Designing a minibinder for a HicB family antitoxin

The target is a HicB family antitoxin from a Pseudomonadaceae toxin-antitoxin system.

Target sequence: MSRRALASVASDQEVAVPYQVSLSPEVAEAVRTSIDHSKQSWPEWVDLAISRLMRESKEERENLLADPKPGSRSGKQTLSFRIYPSTLQQIRQLAKENRSNMHTVLSHAFFMHALSTDLSA

Starting binder sequence: SSFSFLSDEEFDLFLEYIENNPEEKAQYEDFMEAFIRLVDNDDDDEEEYLKEMQEFIAEVLAIALEA

This is the structural model for those sequences.
Amino acid sequence: MSRRALASVASDQEVAVPYQVSLSPEVAEAVRTSIDHSKQSWPEWVDLAISRLMRESKEERENLLADPKPGSRSGKQTLSFRIYPSTLQQIRQLAKENRSNMHTVLSHAFFMHALSTDLSA
Amino acid sequence: SSFSFLSDEEFDLFLEYIENNPEEKAQYEDFMEAFIRLVDNDDDDEEEYLKEMQEFIAEVLAIALEA
């Protein structure tokens, strides 16, 4: 059992760890708006975003995650947050299963979740 | 024990502090970039690096609370 999994079992609540993702300013703003409206902590919001992506059909996930990424210039905004280790492991697994990378998984999950939740406040 | 994992409130205070302190912000971003690379590669060193990054955060937060 990995040390991250052991740390998760050590408490009733999983202890979140620092992480970040670089997004276009427009997507970053949508994400901040969504989390503000959701009344959720960052780890909870991110976990739901990944769960939403996992509920898509396998075909839809492959299409979303195989898309060419936007340019990688440093002009993007960095979102700093905390994430559950179990969520991070799920992102790693999704990237592997879809021949993608963790940044692409995070970016699509955040964008899709932010769009779906910003009108329901 | 003298150290525990940061709470959400403590992390928010840290982030607020470095937003106004460019040298610490740059150092945090360097730590995070390295950590992300280790996580991407499923590298055995990621746990050790996470500890170092969290120690940095705690040290900076102690300074921020004195200010």

Every structure and binding effect described here is a computational prediction, not a measurement.

If the binder were built with Phe5Lys + Leu50Phe + Lys51Glu, would it beat the starting sequence, our first working design?

Result: Probably not; it is predicted to fall short. Binder loop residue 5 loses most of its contact with target Val15, position 50 still meets target Val17, and position 51 stays off the interface. Lost nonpolar contact may matter, but no substitution is isolated.

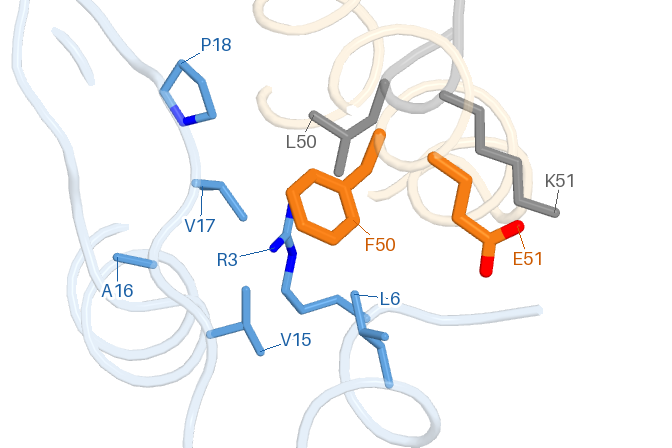
Leu50Phe and Lys51Glu with target Val15 to Pro18, with old side chains gray, new ones orange and target residues blue. Each close-up shows one of several predicted models, with close polar atoms joined by dashes; only those that persist from model to model count as bonds in the text.

Does Ile36Gln help or harm predicted binding?

Result: It helps. In binder helix 2, isoleucine lies against target Tyr19 and Gln20. Glutamine keeps the Tyr19 contact and hydrogen-bonds to the Gln20 backbone, suggesting that an amide suits this target strand. Gln36 joins the working design.

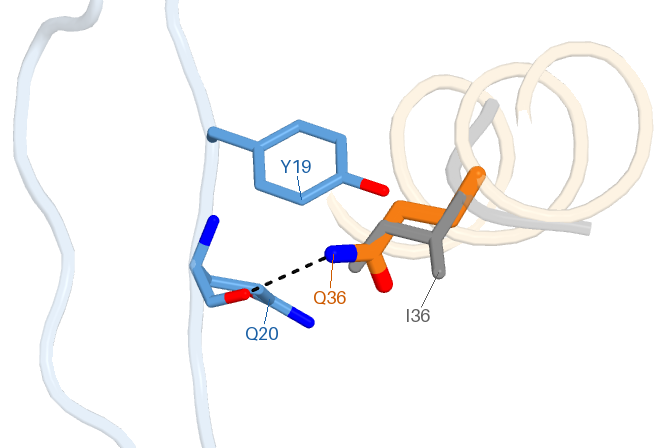
Ile36Gln with target Tyr19 and Gln20.

Quick check on Gln54His: gain, loss, or wash?

Result: A predicted loss. Glutamine in binder helix 3 brushes target Ala16, Val17 and Pro18, while histidine makes no lasting contact. Its ring may reach this surface less easily than a flexible chain.

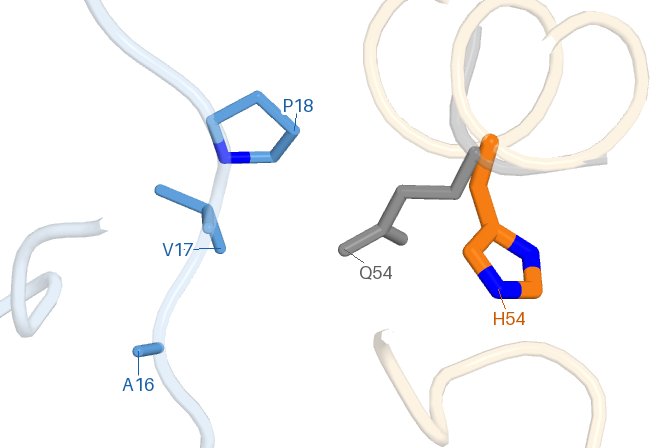
Gln54His with target Ala16, Val17 and Pro18.

Would a Phe3Ile + Tyr28Lys + Asp42Glu variant outbind the working design?

Result: Probably not; it is predicted to fall far short, with no reliable placement on the target. The original binder aromatics graze target Val15 and Pro18, and binder Asp42 forms a salt bridge with target Arg92. Which change does the damage is unclear.

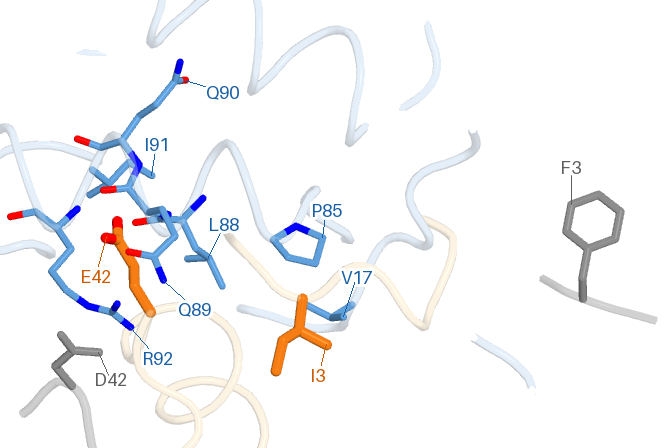
Asp42Glu and Phe3Ile, laid onto the earlier pose, with target residues including Val17, Leu88 and Arg92.

Plainly put, is Leu15Tyr + Val39Phe + Glu47Asp expected to help or harm binding?

Result: Harm it, badly. Binder Tyr15 reaches target Arg82 as well as Ser80. Binder Phe39 touches target Leu88 and Arg92 but loses valine's Met102 contact and backbone hydrogen bond to Arg92. Position 47 remains uninvolved. The binder shifts, gaining target contacts through its Glu29 while its Asp8 leaves target Ser41 and Trp42. The larger rings may force that move.

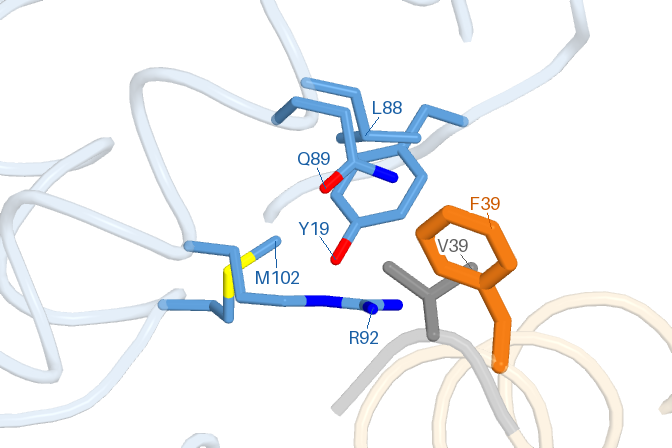
Val39Phe with target Tyr19, Leu88, Arg92 and Met102.

Is Asp8Asn + Asp42Lys a gain, a loss, or a wash?

Result: A computed loss. In binder helix 1, Asn8 trades a salt bridge with target Arg82 for a hydrogen bond and leaves target Ser41 and Trp42. Binder Lys42 puts positive charge beside target Arg92, where aspartate complemented it. Both arginines probably prefer acidic partners.

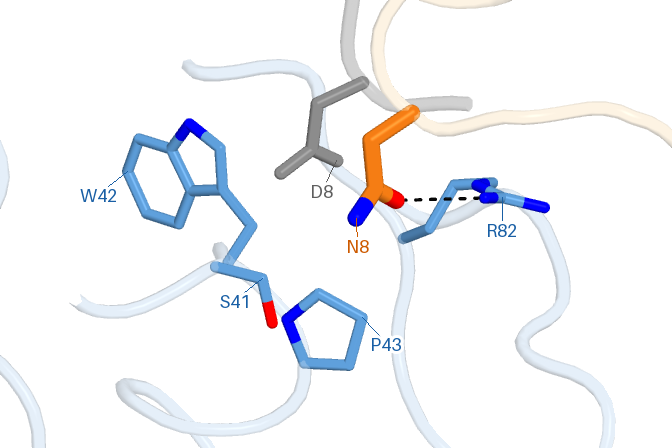
Asp8Asn with target Ser41, Trp42, Pro43 and Arg82.

Assuming Phe11Val + Gln36Asn + Leu50Phe were built, would it beat the working design?

Result: Probably not; the prediction is far worse, and the binder finds no convincing position. Binder Phe11 spans target Pro18, Ser80, Phe81 and Arg82, which valine may be too small to cover. The shorter Asn36 might miss the target's Gln20 backbone, and Phe50 could also contribute.

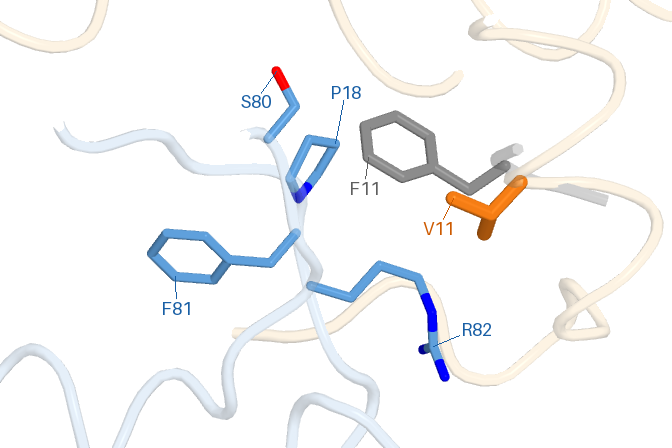
Phe11Val, laid onto the earlier pose, with target Pro18, Ser80, Phe81 and Arg82.

Does Leu50Phe alone help or harm modelled binding?

Result: It harms it greatly. Both side chains in binder helix 3 rest against target Val17, so the contacts do not explain the drop. Leucine's shape may simply fit better.

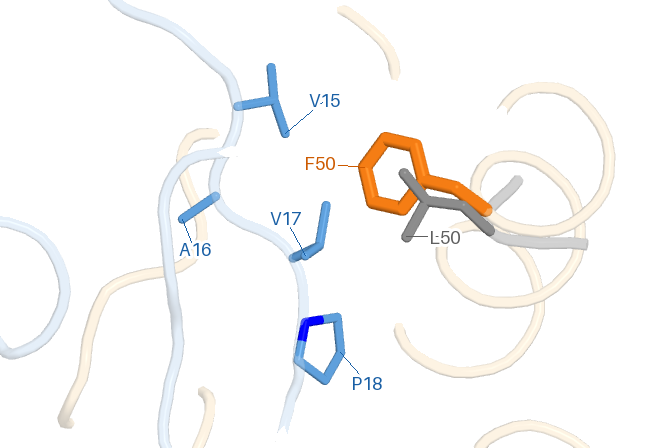
Leu50Phe with target Val15 to Pro18.

What about Phe5Glu + Met53Phe: gain, loss, or wash?

Result: A predicted gain. Binder Phe5 only skims target Val15 and Ala16, and Glu5 is similarly loose near target Glu14, Val15 and Arg82. In helix 3, binder Phe53 retains methionine's contact with target Pro18, and aromatic rings often sit well against proline. Binder Tyr28 also gains a hydrogen bond to target Ser80. The credit cannot be divided, and both substitutions carry forward.

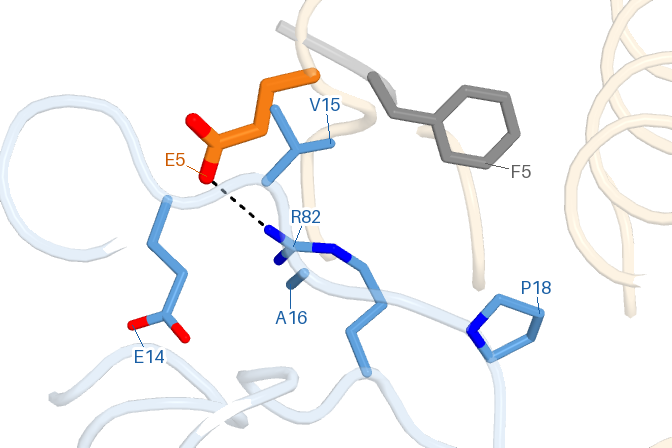
Phe5Glu with target Glu14, Val15, Ala16 and Arg82.

Would a binder with Leu6Met + Tyr28Met outdo the working design?

Result: Probably not; they are predicted to be even, so the working design stays. Binder residue 6 keeps its backbone hydrogen bond to target Arg82. The pose shifts and binder Met28 cannot reproduce tyrosine's hydrogen bond to target Ser80, which suggests that bond is dispensable.

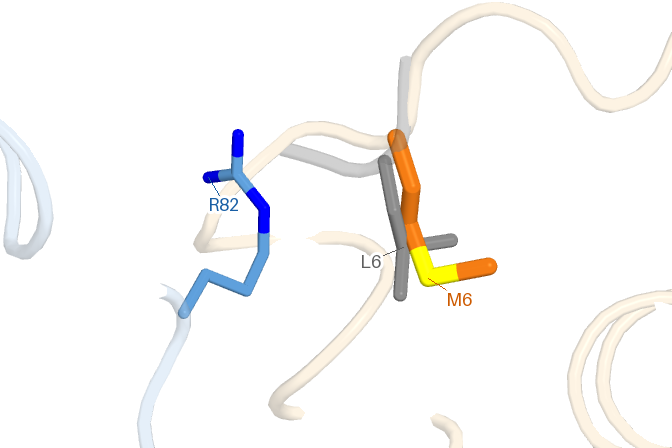
Leu6Met with target Arg82.

Is Asp8Leu + Met32Gln + Glu46Asp predicted to help or harm binding?

Result: Harm it severely, leaving no trustworthy pose. Binder Leu8 cannot form a salt bridge with target Arg82. Binder Gln32 makes the surface facing target Pro18, Tyr19 and Gln20 more polar, and binder Asp46 shortens an acid paired with target Arg92. Any of these could matter.

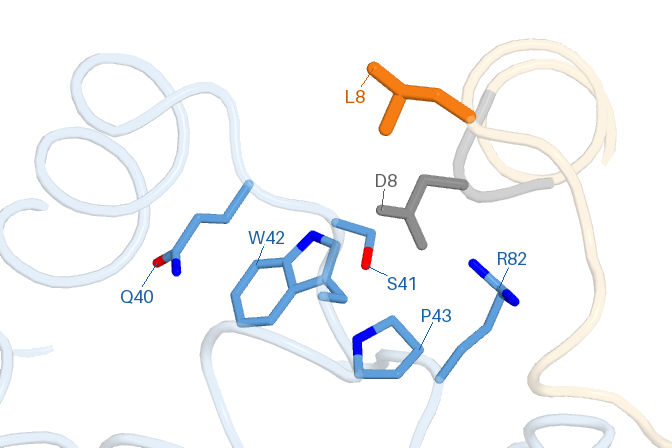
Asp8Leu, laid onto the earlier pose, with target Ser41, Trp42 and Arg82.

Quick check on Leu6Ile: gain, loss, or wash?

Result: A predicted wash, and it is not kept. This binder loop residue holds target Arg82 through its backbone, which plausibly explains why a similar side chain changes little.

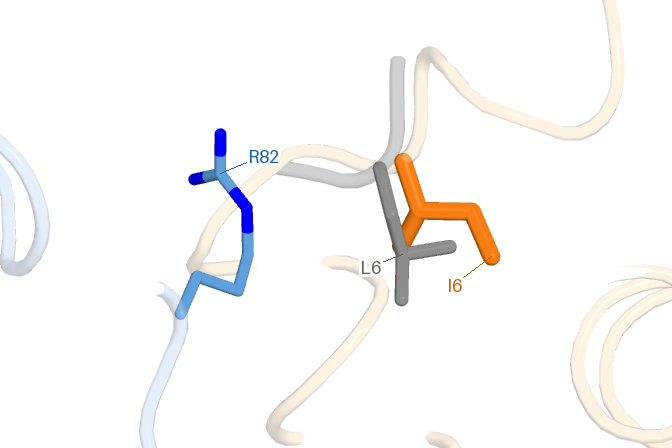
Leu6Ile with target Arg82.

If Asp8Glu + Phe35Ile were made, would it bind better than the working design?

Result: Probably not; it is expected to do far worse, with no dependable binding arrangement. Binder Glu8 keeps the charge but may be too long to engage both target Arg82 and the Trp42 backbone. Binder Ile35 removes a ring lying against target Val17 and Tyr19. Either could be responsible.

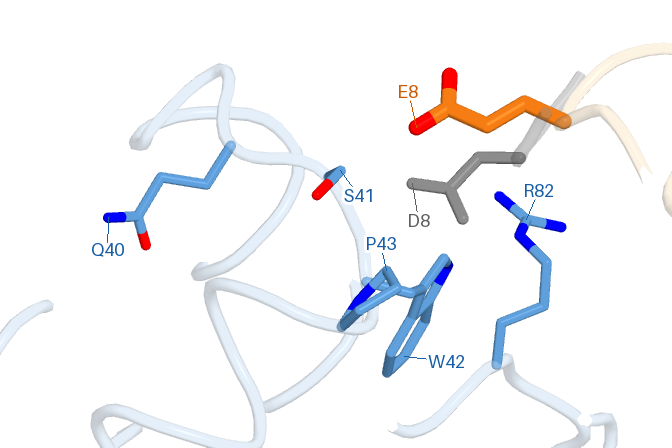
Asp8Glu with target Ser41, Trp42 and Arg82.

Does Glu5Arg + Phe11Gln help or harm computed binding?

Result: It harms it heavily, and the binder's placement becomes uncertain. Binder Arg5 brings positive charge to a position near target Arg82, while binder Gln11 removes the ring between target Pro18 and Phe81. Losing that ring is a plausible cause, though it is not tested alone.

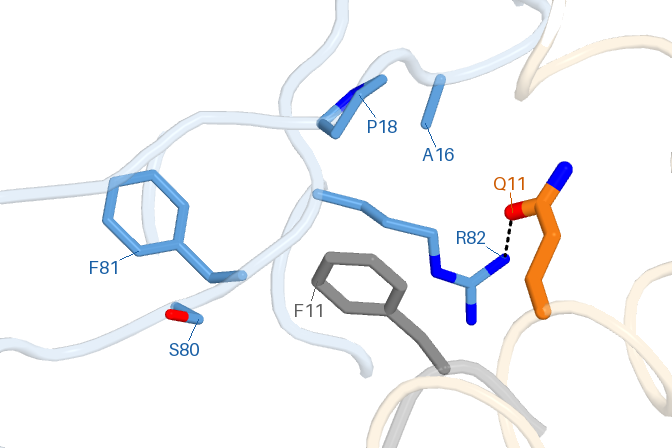
Phe11Gln with target Pro18, Ser80, Phe81 and Arg82.

And Leu6Phe + Asp40Glu + Gln54Met: gain, loss, or wash?

Result: A modelled gain. Binder Phe6 keeps the backbone hydrogen bond to target Arg82 and now leans on that residue, as does binder Asp8. Binder Met54 settles against target Pro18, where glutamine only grazed the neighboring residues. Binder position 40 stays peripheral, near target Met102. Added packing may explain the gain, and all three substitutions enter the working design.

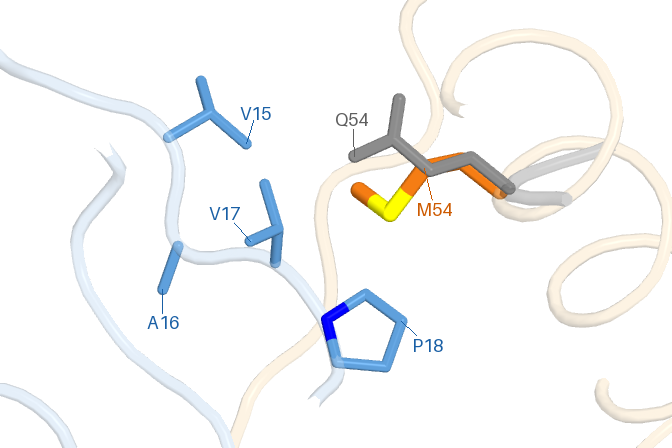
Gln54Met with target Val15 to Pro18.

Would an Asp8Asn + Glu40Asp + Leu50Gln variant beat the working design?

Result: Probably not; it is predicted to fall far behind. Binder Asn8 hydrogen-bonds to target Arg82 and the Gln40 and Trp42 backbones but loses the salt bridge. Binder Gln50 sets a polar group against nonpolar target Val17, position 40 stays marginal, and binder Glu5 slips off target Val15. Lost charge and poorer packing may both count.

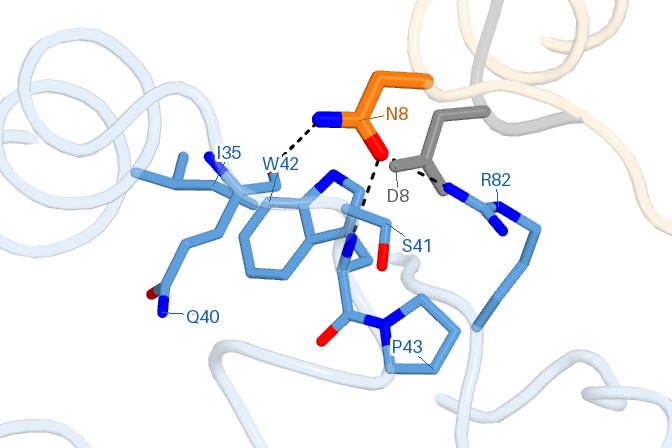
Asp8Asn with target Gln40, Ser41, Trp42 and Arg82.

Does Glu5Asp help or harm predicted binding?

Result: Neither, really, so Glu5 stays. Both acids in the binder loop touch target Val15, and their length seems unimportant.

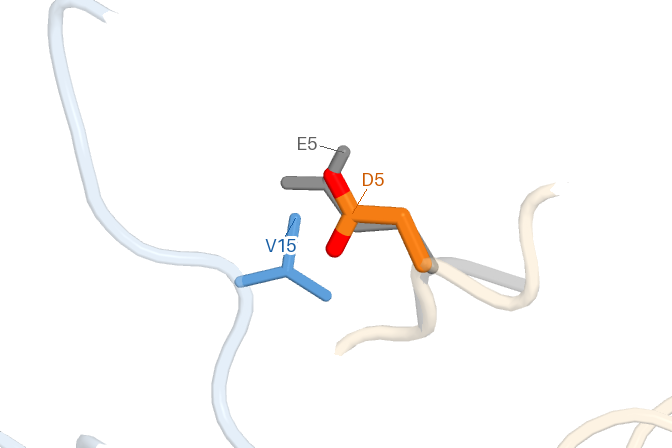
Glu5Asp with target Val15.

Quick check on Ser7Asp + Leu15His: gain, loss, or wash?

Result: A computed wash, so neither is adopted. Binder Asp7, like serine, only brushes target Arg82 and forms no salt bridge. In helix 1, binder His15 preserves leucine's contact with target Ser80.

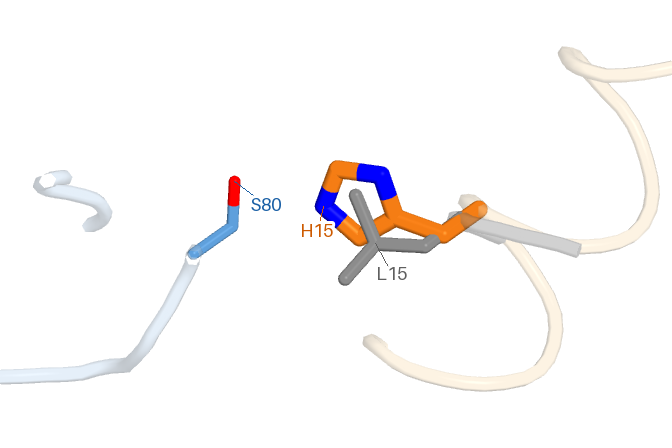
Leu15His with target Ser80.

Which design comes out best?

The one carrying Phe5Glu + Leu6Phe + Ile36Gln + Asp40Glu + Met53Phe + Gln54Met, which has a confidently modelled interface and is predicted to bind far better than the start.

Final binder sequence: SSFSEFSDEEFDLFLEYIENNPEEKAQYEDFMEAFQRLVENDDDDEEEYLKEFMEFIAEVLAIALEA

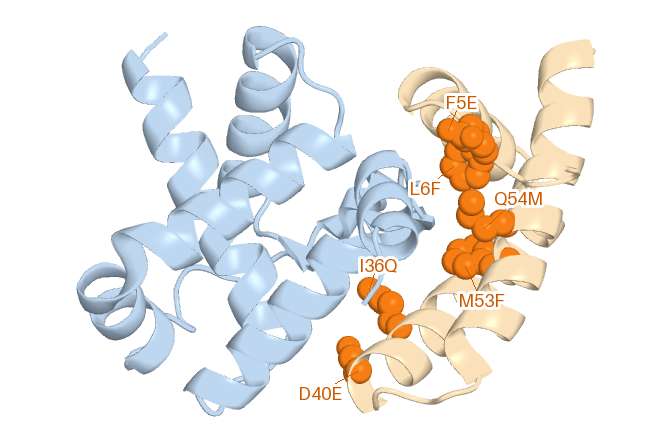
The final complex, with the target pale blue, the binder pale orange and side chains that differ from the start as orange spheres.

What does this target want from a binder?

The predictions favor nonpolar cover for the target strand from Val17 to Gln20. Binder Phe11, Met32, Phe53, Met54 and Ile57 surround target Pro18, while binder Phe35 and Leu50 meet target Val17. An amide at binder position 36 adds hydrogen bonding to target Gln20, and compact binder Val39 sits against target Met102.

They also favor acids facing the target's arginines: binder Asp8 at Arg82, and binder Asp42 and Glu46 at Arg92. Arg82 also takes a backbone hydrogen bond from binder position 6, where the best design has phenylalanine. Binder positions 5, 7, 15 and 28 tolerate some changes.

On single-substitution evidence, the predictions argue against phenylalanine at binder position 50 and histidine at 54. Less certainly, because the changes come in combinations, they argue against replacing binder Asp8, removing the rings at 11 or 35, enlarging Val39, or placing positive charge beside either target arginine.